Scientist: How does a small protein grip a surface of strands and loops, where greasy side chains sit among charges and backbone groups that water already satisfies? Our target is a cupin from Bradyrhizobium, and the binder is a 64-residue miniprotein.

Target: MTYAISTRLAPSLIGLATAAFLTLGGSMSAFAQDAVVATLPQDIHFEGQVGAVGIATLYGDPKKAGLLSERVRIPAGFKIMPHWHGETRTAIVVSGTLYYANGDQWDESKFKAYPPGSFLIEPAKISHYAMAKDGEVVLHATTIGPTSTVKIEQAKK

Starting binder: SRLRVVVDLTEGHDPLLIEMLKNLPRNEDGEVVVPQEEFREAERFVAEQRRREAAEETGEAAAA

Folding the sequences together gives this model.
């Protein structure tokens, strides 16, 4: 019963498939090939809690410099409270109608409606908010990472 | 200050920024609540530190 060597897996990957990780190139981007990569809609996997905003990263890494391309799913009725990003983002409405406004305080009278095909620019550090008032909204967002989101504390009511 | 921001220190923030904020009061969700102007000042401080570190690595890119 001396599996103490095996129990150090998290910090050391030595006792397992070290050669497989190093030689397969799966853990490395060694397979950066000159091929078109396509993702069909049914193969897009959103992450996030059920009933919350779902995000699918289709290219890049939100924590690294470089191109980031994400699909965003906003559940019906969901309110994205006022916030800003450290970087400029662009977004296209893929489906549904996005209600969107600039500002640091929730005020639905400021919303404008953006149907599918709409293009939005969220400039760095400009507060904004949004809602999927008429049903689920799907966006496609692009930016140059790394990304950040800073939420504005809302006064109750 | 007029506006406060809510910061989740478990998200991918610069380690220096986390260090500057880690002892501030937190809300019920464990997030730091800080005036927006103070947060932006902390961000500027971190950016300056990173710029100085980069200049030191190149040796000649910036005035010492």
């Amino acid at each position: 019963m001396t599996y103490a060597i095996s129990t150090r897996l998290a910090p050391s990957l030595i006792g397992l498939a070290t050669a497989a990780f190093l030689t397969l190139g799966g853990s490395m981007s060694a397979f950066a090939q000159d091929a078109v990569v396509a993702t069909l809609p049914q193969d897009i996997h959103f992450e996030g809690q059920v009933g919350a905003v779902g995000i699918a990263t289709l290219y890049g890494d939100p924590k690294k410099a470089g191109l980031l391309s994400e699909r965003v799913r906003i559940p019906a009725g969901f309110k994205i409270m006022p916030h800003w990003h450290g970087e400029t983002r662009t977004a296209i409405v893929v489906s549904g109608t996005l209600y969107y406004a600039n500002g640091d305080q929730w005020d639905e009278s400021k919303f404008k409606a953006y149907p599918p095909g709409s293009f939005l620019i969220e400039p760095a550090k400009i507060s904004h908010y949004a809602m999927a008032k008429d049903g689920e909204v799907v966006l496609h967002a692009t930016t140059i990472g790394p990304t950040s989101t800073v939420k504005i504390e809302q006064a109750k009511k | 200050s007029r506006l406060r921001v809510v910061v989740d220190l478990t998200e991918g923030h610069d380690p220096l920024l986390i260090e500057m904020l880690k002892n501030l009061p937190r809300n019920e969700d464990g997030e730091v609540v800080v005036p927006q102007e103070e947060f932006r000042e902390a961000e500027r401080f971190v950016a300056e530190q990173r710029r100085r570190e980069a200049a030191e690595e190149t040796g000649e890119a910036a005035a010492a």

Colleague: The structures are modelled and the binding effects estimated from them, with nothing tested experimentally. Each step mutates the reference, the best binder so far.

Scientist: Should I worry that R40A might wreck binding?

Colleague: No, predicted binding improves greatly, and this becomes the reference. In the binder's second helix, R40 lies against target W84 and hydrogen-bonds to the backbone of target K125. Alanine does neither, and binder Q36 loses its hydrogen bond to W84. However, binder L3, V5 and E11 now meet target I152, W84 and S148, respectively. Removing the long arginine may let the surfaces settle together.

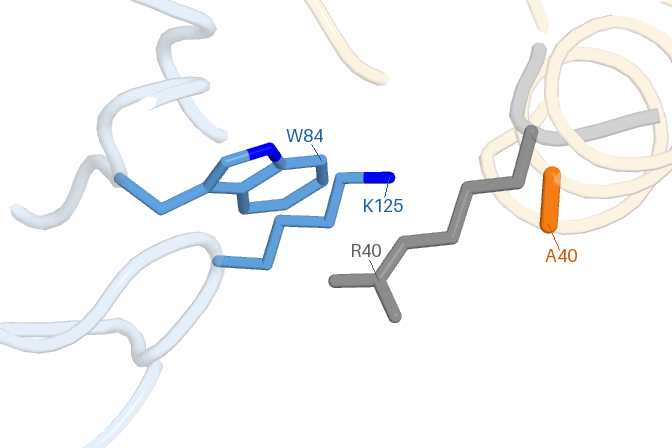
R40A beside target W84 and K125, with the old side chain gray, the new one orange and target residues blue. Each close-up shows one of several predicted models, with close polar atoms joined by dashes; some don't hold up in repeat predictions, and the text doesn't count them.

Scientist: True or false: V7E would outperform the reference.

Colleague: False, it is predicted to do far worse. V7, in the binder's first strand, rests on target V150, while the variant has no reliable placement. Putting a charge at a hydrophobic contact is probably costly.

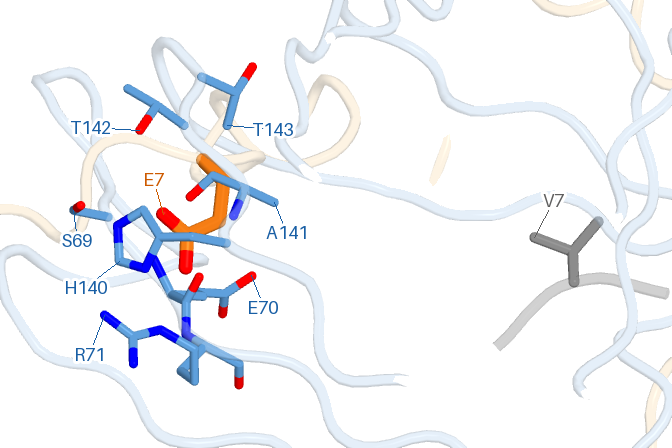
V7E laid onto the reference pose, with target S69 to R71 and H140 to T143.

Scientist: Is F39S an upgrade or a downgrade?

Colleague: A large predicted downgrade. F39 reaches from the second helix to target W84 and V150. With serine, no dependable pose emerges, plausibly because a small polar group cannot cover that greasy patch.

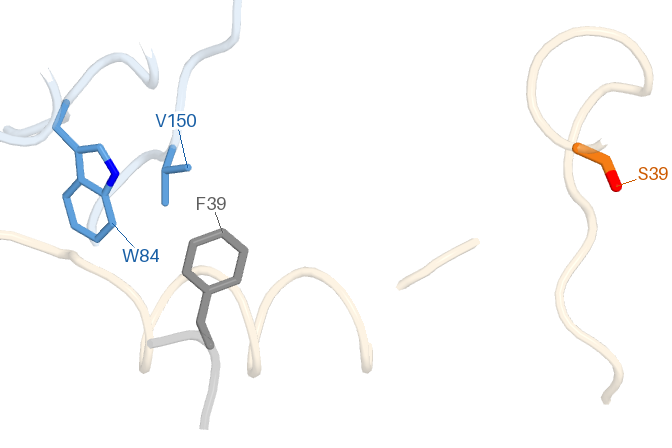
F39S laid onto the reference pose, with target W84 and V150.

Scientist: Could T10I hurt binding?

Colleague: Yes, binding is predicted to worsen. This loop position keeps its backbone hydrogen bond to target K63, and binder E11 gains contact with target T149, so the contacts don't explain the decline.

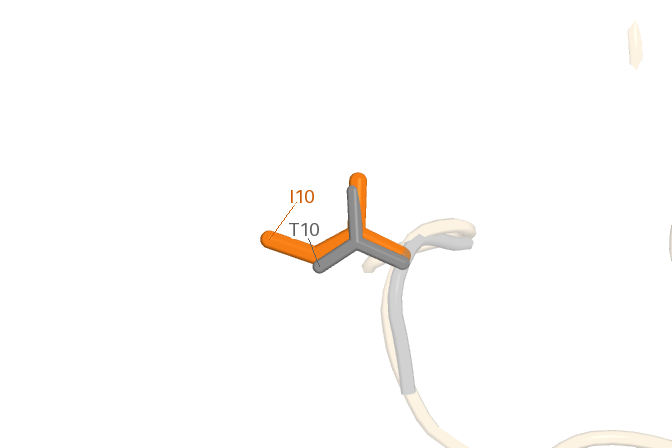
T10I, with no target residue close enough to draw.

Scientist: True or false: H13F would beat the reference.

Colleague: True, it is predicted to bind better and is carried forward. In the binder's loop, histidine touches target S148, whereas phenylalanine also reaches V150. The less polar ring probably suits that valine.

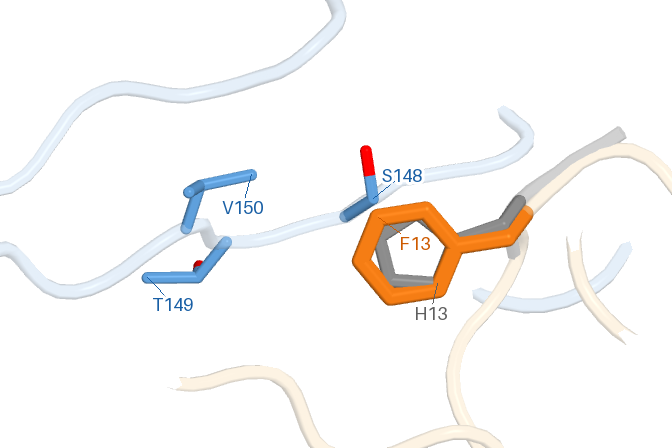
H13F with target S148, T149 and V150.

Scientist: Are R4N, T10S and F13I together an upgrade or a downgrade?

Colleague: A steep downgrade, by prediction. On the strand, N4 keeps the backbone pairing with target E153 but trades a salt bridge for a hydrogen bond. In the loop, S10 loses target K63, and I13 loses target S148 and V150. Binder V5 also leaves target W84. A loosened loop may matter, but no mutation can be blamed alone.

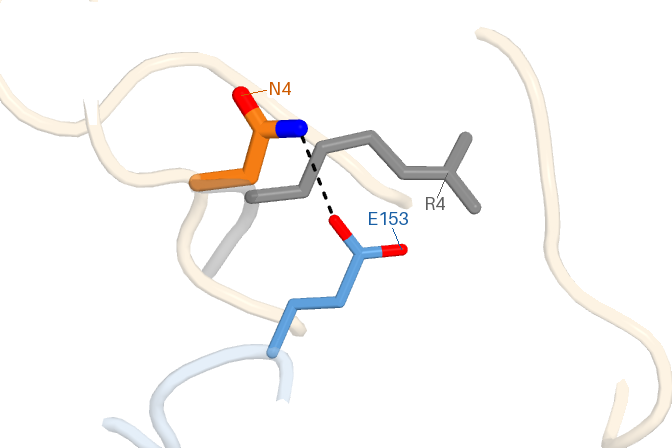
R4N with target E153.

Scientist: Should I be uneasy about combining V5F, E31R and F39L?

Colleague: Yes, modelled binding is much worse. Strand residue F5 keeps target W84 and V150 and adds I152, and L39 still meets W84 and V150. But R31, in a loop, gives up the salt bridge to target K151, and binder E11 loses its hydrogen bond to target T149. Either the charge reversal or the reshaped hydrophobic cluster could be responsible.

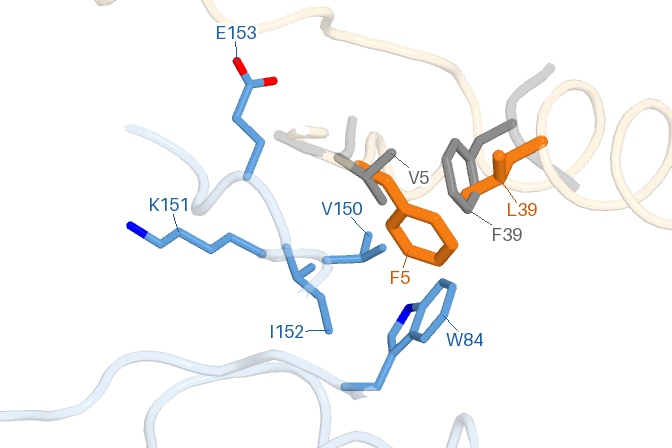
V5F and F39L with target W84 and V150 to E153.

Scientist: True or false: M20L, D29N and Q36M together would outperform the reference.

Colleague: True in the predictions, and all three join the reference. Position 20, in the first helix, and position 29, in a loop, make no lasting target contact before or after. In the second helix, M36 keeps glutamine's contact with target W84 and adds I152. A flexible nonpolar chain seems suited to both, though its contribution isn't isolated.

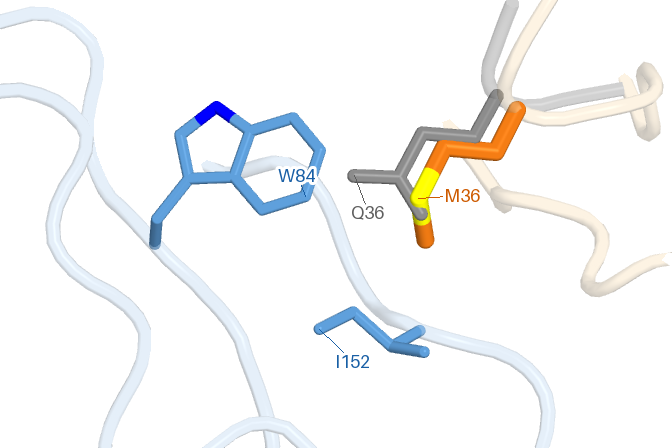
Q36M with target W84 and I152.

Scientist: Upgrade or downgrade for L3F?

Colleague: Neither, a predicted sideways move, so the reference stays. Loop residue L3 grazes target D104, I152 and E153, while phenylalanine sits against target Q105 and I152. Closer packing here apparently adds little.

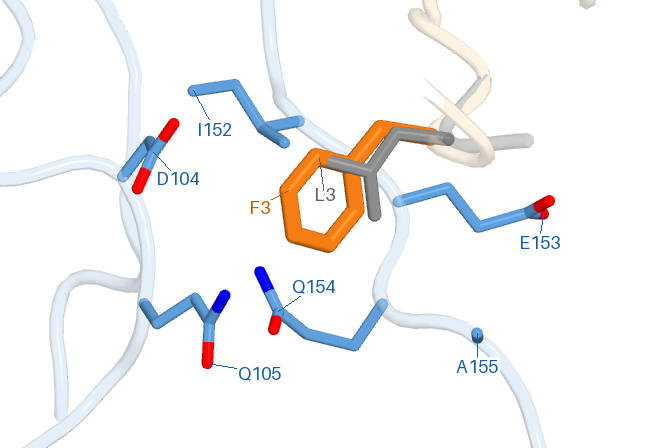
L3F with the old binder laid onto the new pose, near target D104, Q105 and I152.

Scientist: I'm worried that L3N, R4N and E31W together might wreck binding. Should I be?

Colleague: No, predicted binding is about unchanged. N3 only brushes the target, and N4 keeps its backbone pairing with target E153, adding another hydrogen bond. W31 forfeits the salt bridge to target K151, and binder V6 stops packing against that lysine. The bridge seems dispensable, at least in this combination.

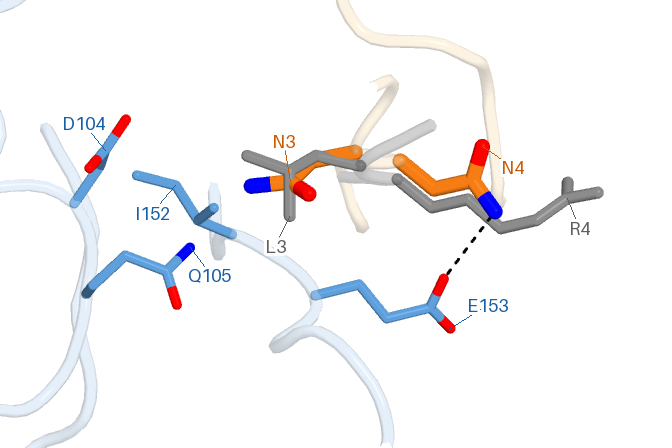
R4N and L3N with target D104, Q105, I152 and E153.

Scientist: True or false: combining G12R, F13Q and R52M would beat the reference.

Colleague: False, it is expected to fall far short. Loop residue G12 pairs with the backbone of target T147, but arginine meets target P62 instead. Q13 loses the ring's contacts, and position 52, in the second helix, stays disengaged. The binder shifts, and its V7, E11 and M36 lose contacts too. The loop may need glycine's flexibility, the ring or both.

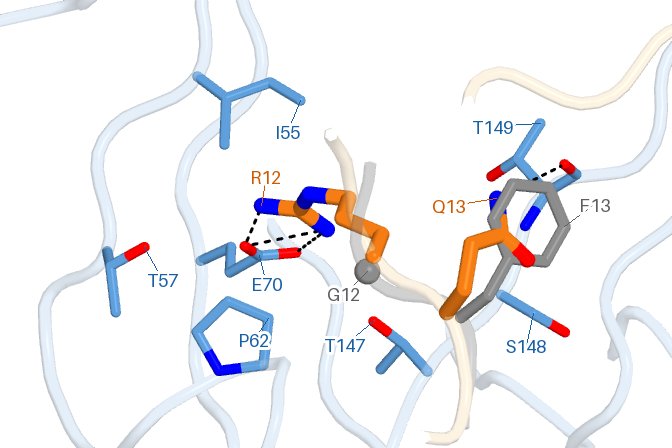
G12R and F13Q with the old binder laid onto the new pose, near target P62, T147 and S148.

Scientist: Is V6E with M36I and F39Y an upgrade or a downgrade?

Colleague: A large computed downgrade. Strand residue V6 pairs backbones with target K151 and leans against it, whereas E6 does neither. The pose moves, I36 disengages, and both Y39 and binder V7 lose target V150. Disrupted strand pairing and tyrosine's added hydroxyl are both plausible causes.

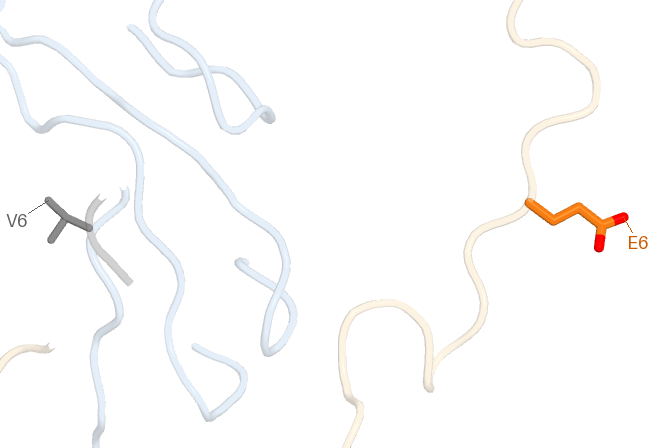
V6E with the old binder laid onto the new pose and no target residue close enough to draw.

Scientist: Should I fear for binding with V6D, M36Y and F39Y?

Colleague: Yes, it is predicted to suffer badly. D6 loses target K151, Y36 keeps only target W84, and Y39 merely skims its partners. Binder R2 replaces R4 in pairing with target E153, while binder V5 leaves W84 and V7 leaves target V150. The strand appears to slip out of register, perhaps partly because aspartate favors strands poorly.

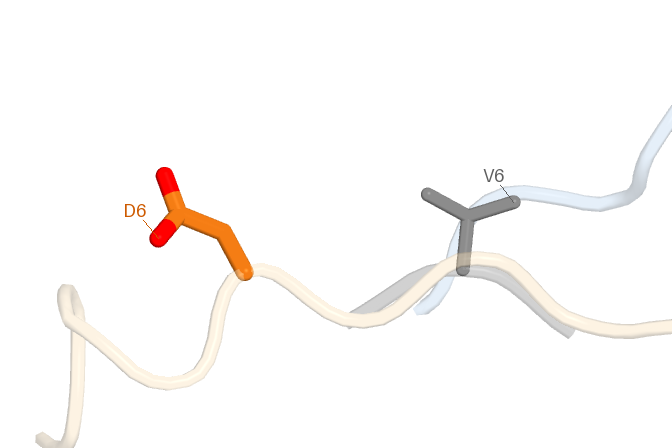
V6D with the old binder laid onto the new pose and no target residue close enough to draw.

Scientist: True or false: E11N would outperform the reference.

Colleague: False, they are predicted to tie. Like glutamate, asparagine in this loop rests on target S148 and hydrogen-bonds to the backbone of target T149, suggesting the charge is unnecessary.

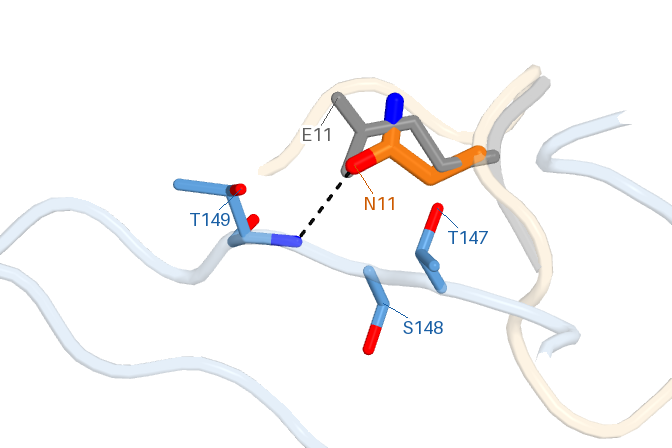
E11N with target T147, S148 and T149.

Scientist: Is M36I alone an upgrade or a downgrade?

Colleague: Neither, modelled binding holds about level. Isoleucine keeps target W84 but loses I152, so methionine's extra reach doesn't appear essential.

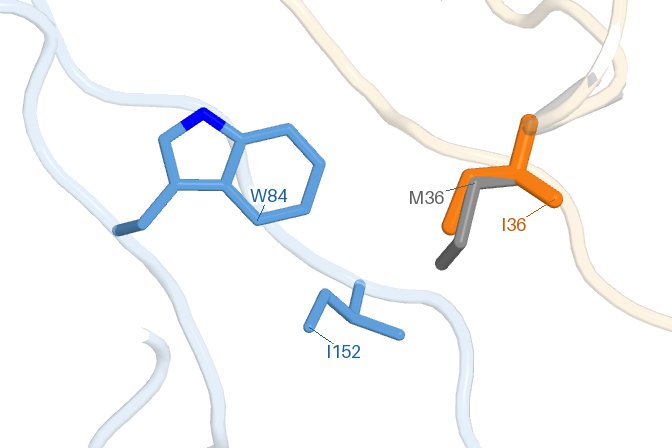
M36I with target W84 and I152.

Scientist: Might L3D, V6R and F39W together ruin binding?

Colleague: No, they are predicted to leave it much the same. D3 moves to target Q154 and A155, and W39 keeps target V150 but loses W84. R6 preserves the backbone pairing with target K151 despite their like charges, and lies along K151 and E153. That pairing may matter more than having valine there.

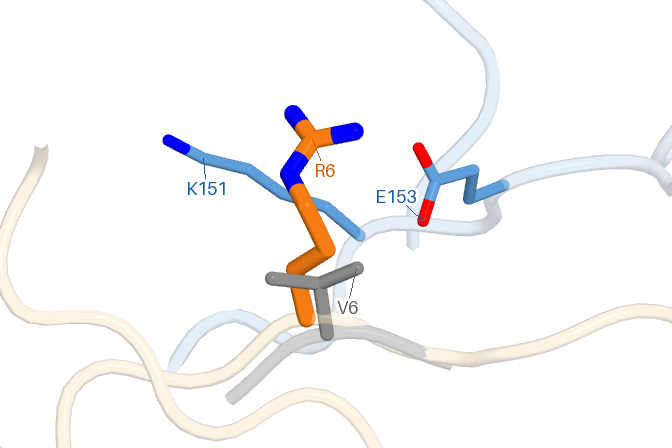
V6R with target K151 and E153.

Scientist: True or false: E11I would beat the reference.

Colleague: False, predicted binding is far weaker. Isoleucine only grazes target T147 and S148, and its side chain cannot replace the hydrogen bond to target T149, which probably helps anchor the loop.

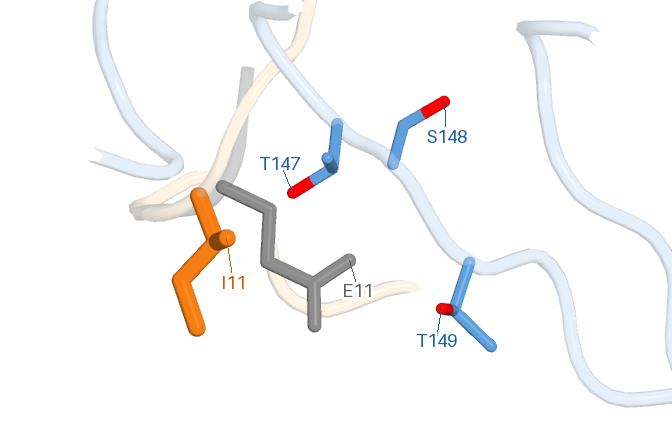
E11I with target T147, S148 and T149.

Scientist: And E11V, upgrade or downgrade?

Colleague: A predicted downgrade, though less severe than isoleucine. Valine likewise loses the bond to target T149 and scarcely reaches T147 and S148. The contacts don't explain the difference in severity.

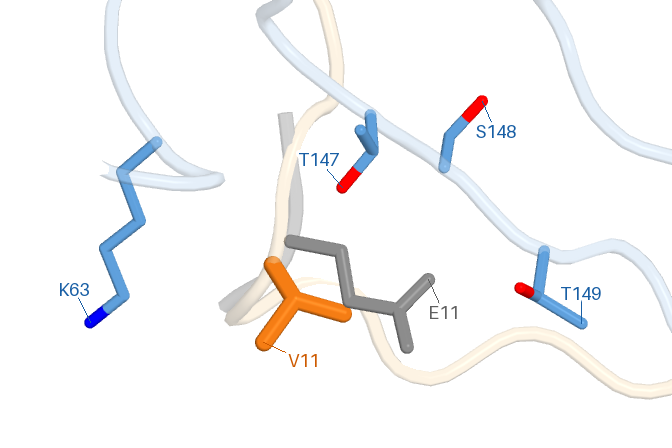
E11V with target K63, T147, S148 and T149.

Scientist: Should E11Q worry me?

Colleague: No, expected binding is about the same. Glutamine retains target S148 and the hydrogen bond to target T149, and also packs against T149. Across these substitutions, hydrogen bonding seems to be what position 11 needs.

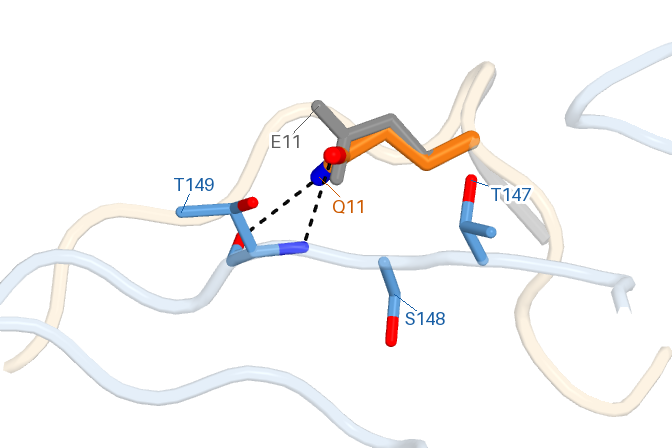
E11Q with target T147, S148 and T149.

Scientist: Which design comes out best overall?

Colleague: The one carrying H13F, M20L, D29N, Q36M and R40A. It has a confidently modelled interface and is predicted to bind far better than the start.

Its sequence: SRLRVVVDLTEGFDPLLIELLKNLPRNENGEVVVPMEEFAEAERFVAEQRRREAAEETGEAAAA

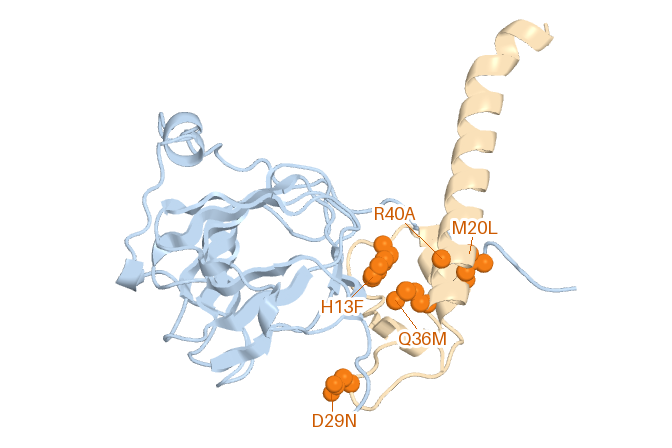
The final complex, with the target pale blue, the binder pale orange and side chains that differ from the start as orange spheres.

Scientist: So what does this target want from a binder?

Colleague: The predictions favor a strand whose positions 4 and 6 pair with the backbone of target E153 and K151. Around target W84 and V150, they favor nonpolar cover: binder valines at 5 and 7, aromatic rings at 13 and 39, and methionine or isoleucine at 36, with small alanine at 40. The binder's loop does best with a hydrogen-bonding side chain at 11 for target T149, keeping threonine at 10 and glycine at 12. Binder position 3 appears tolerant.

They argue against arginine at 40, glutamate at 7, serine at 39, isoleucine at 10 and branched hydrophobic residues at 11. Acidic residues at 6 and tyrosine at 39 are also suspect, although they only appear together, so their effects can't be separated.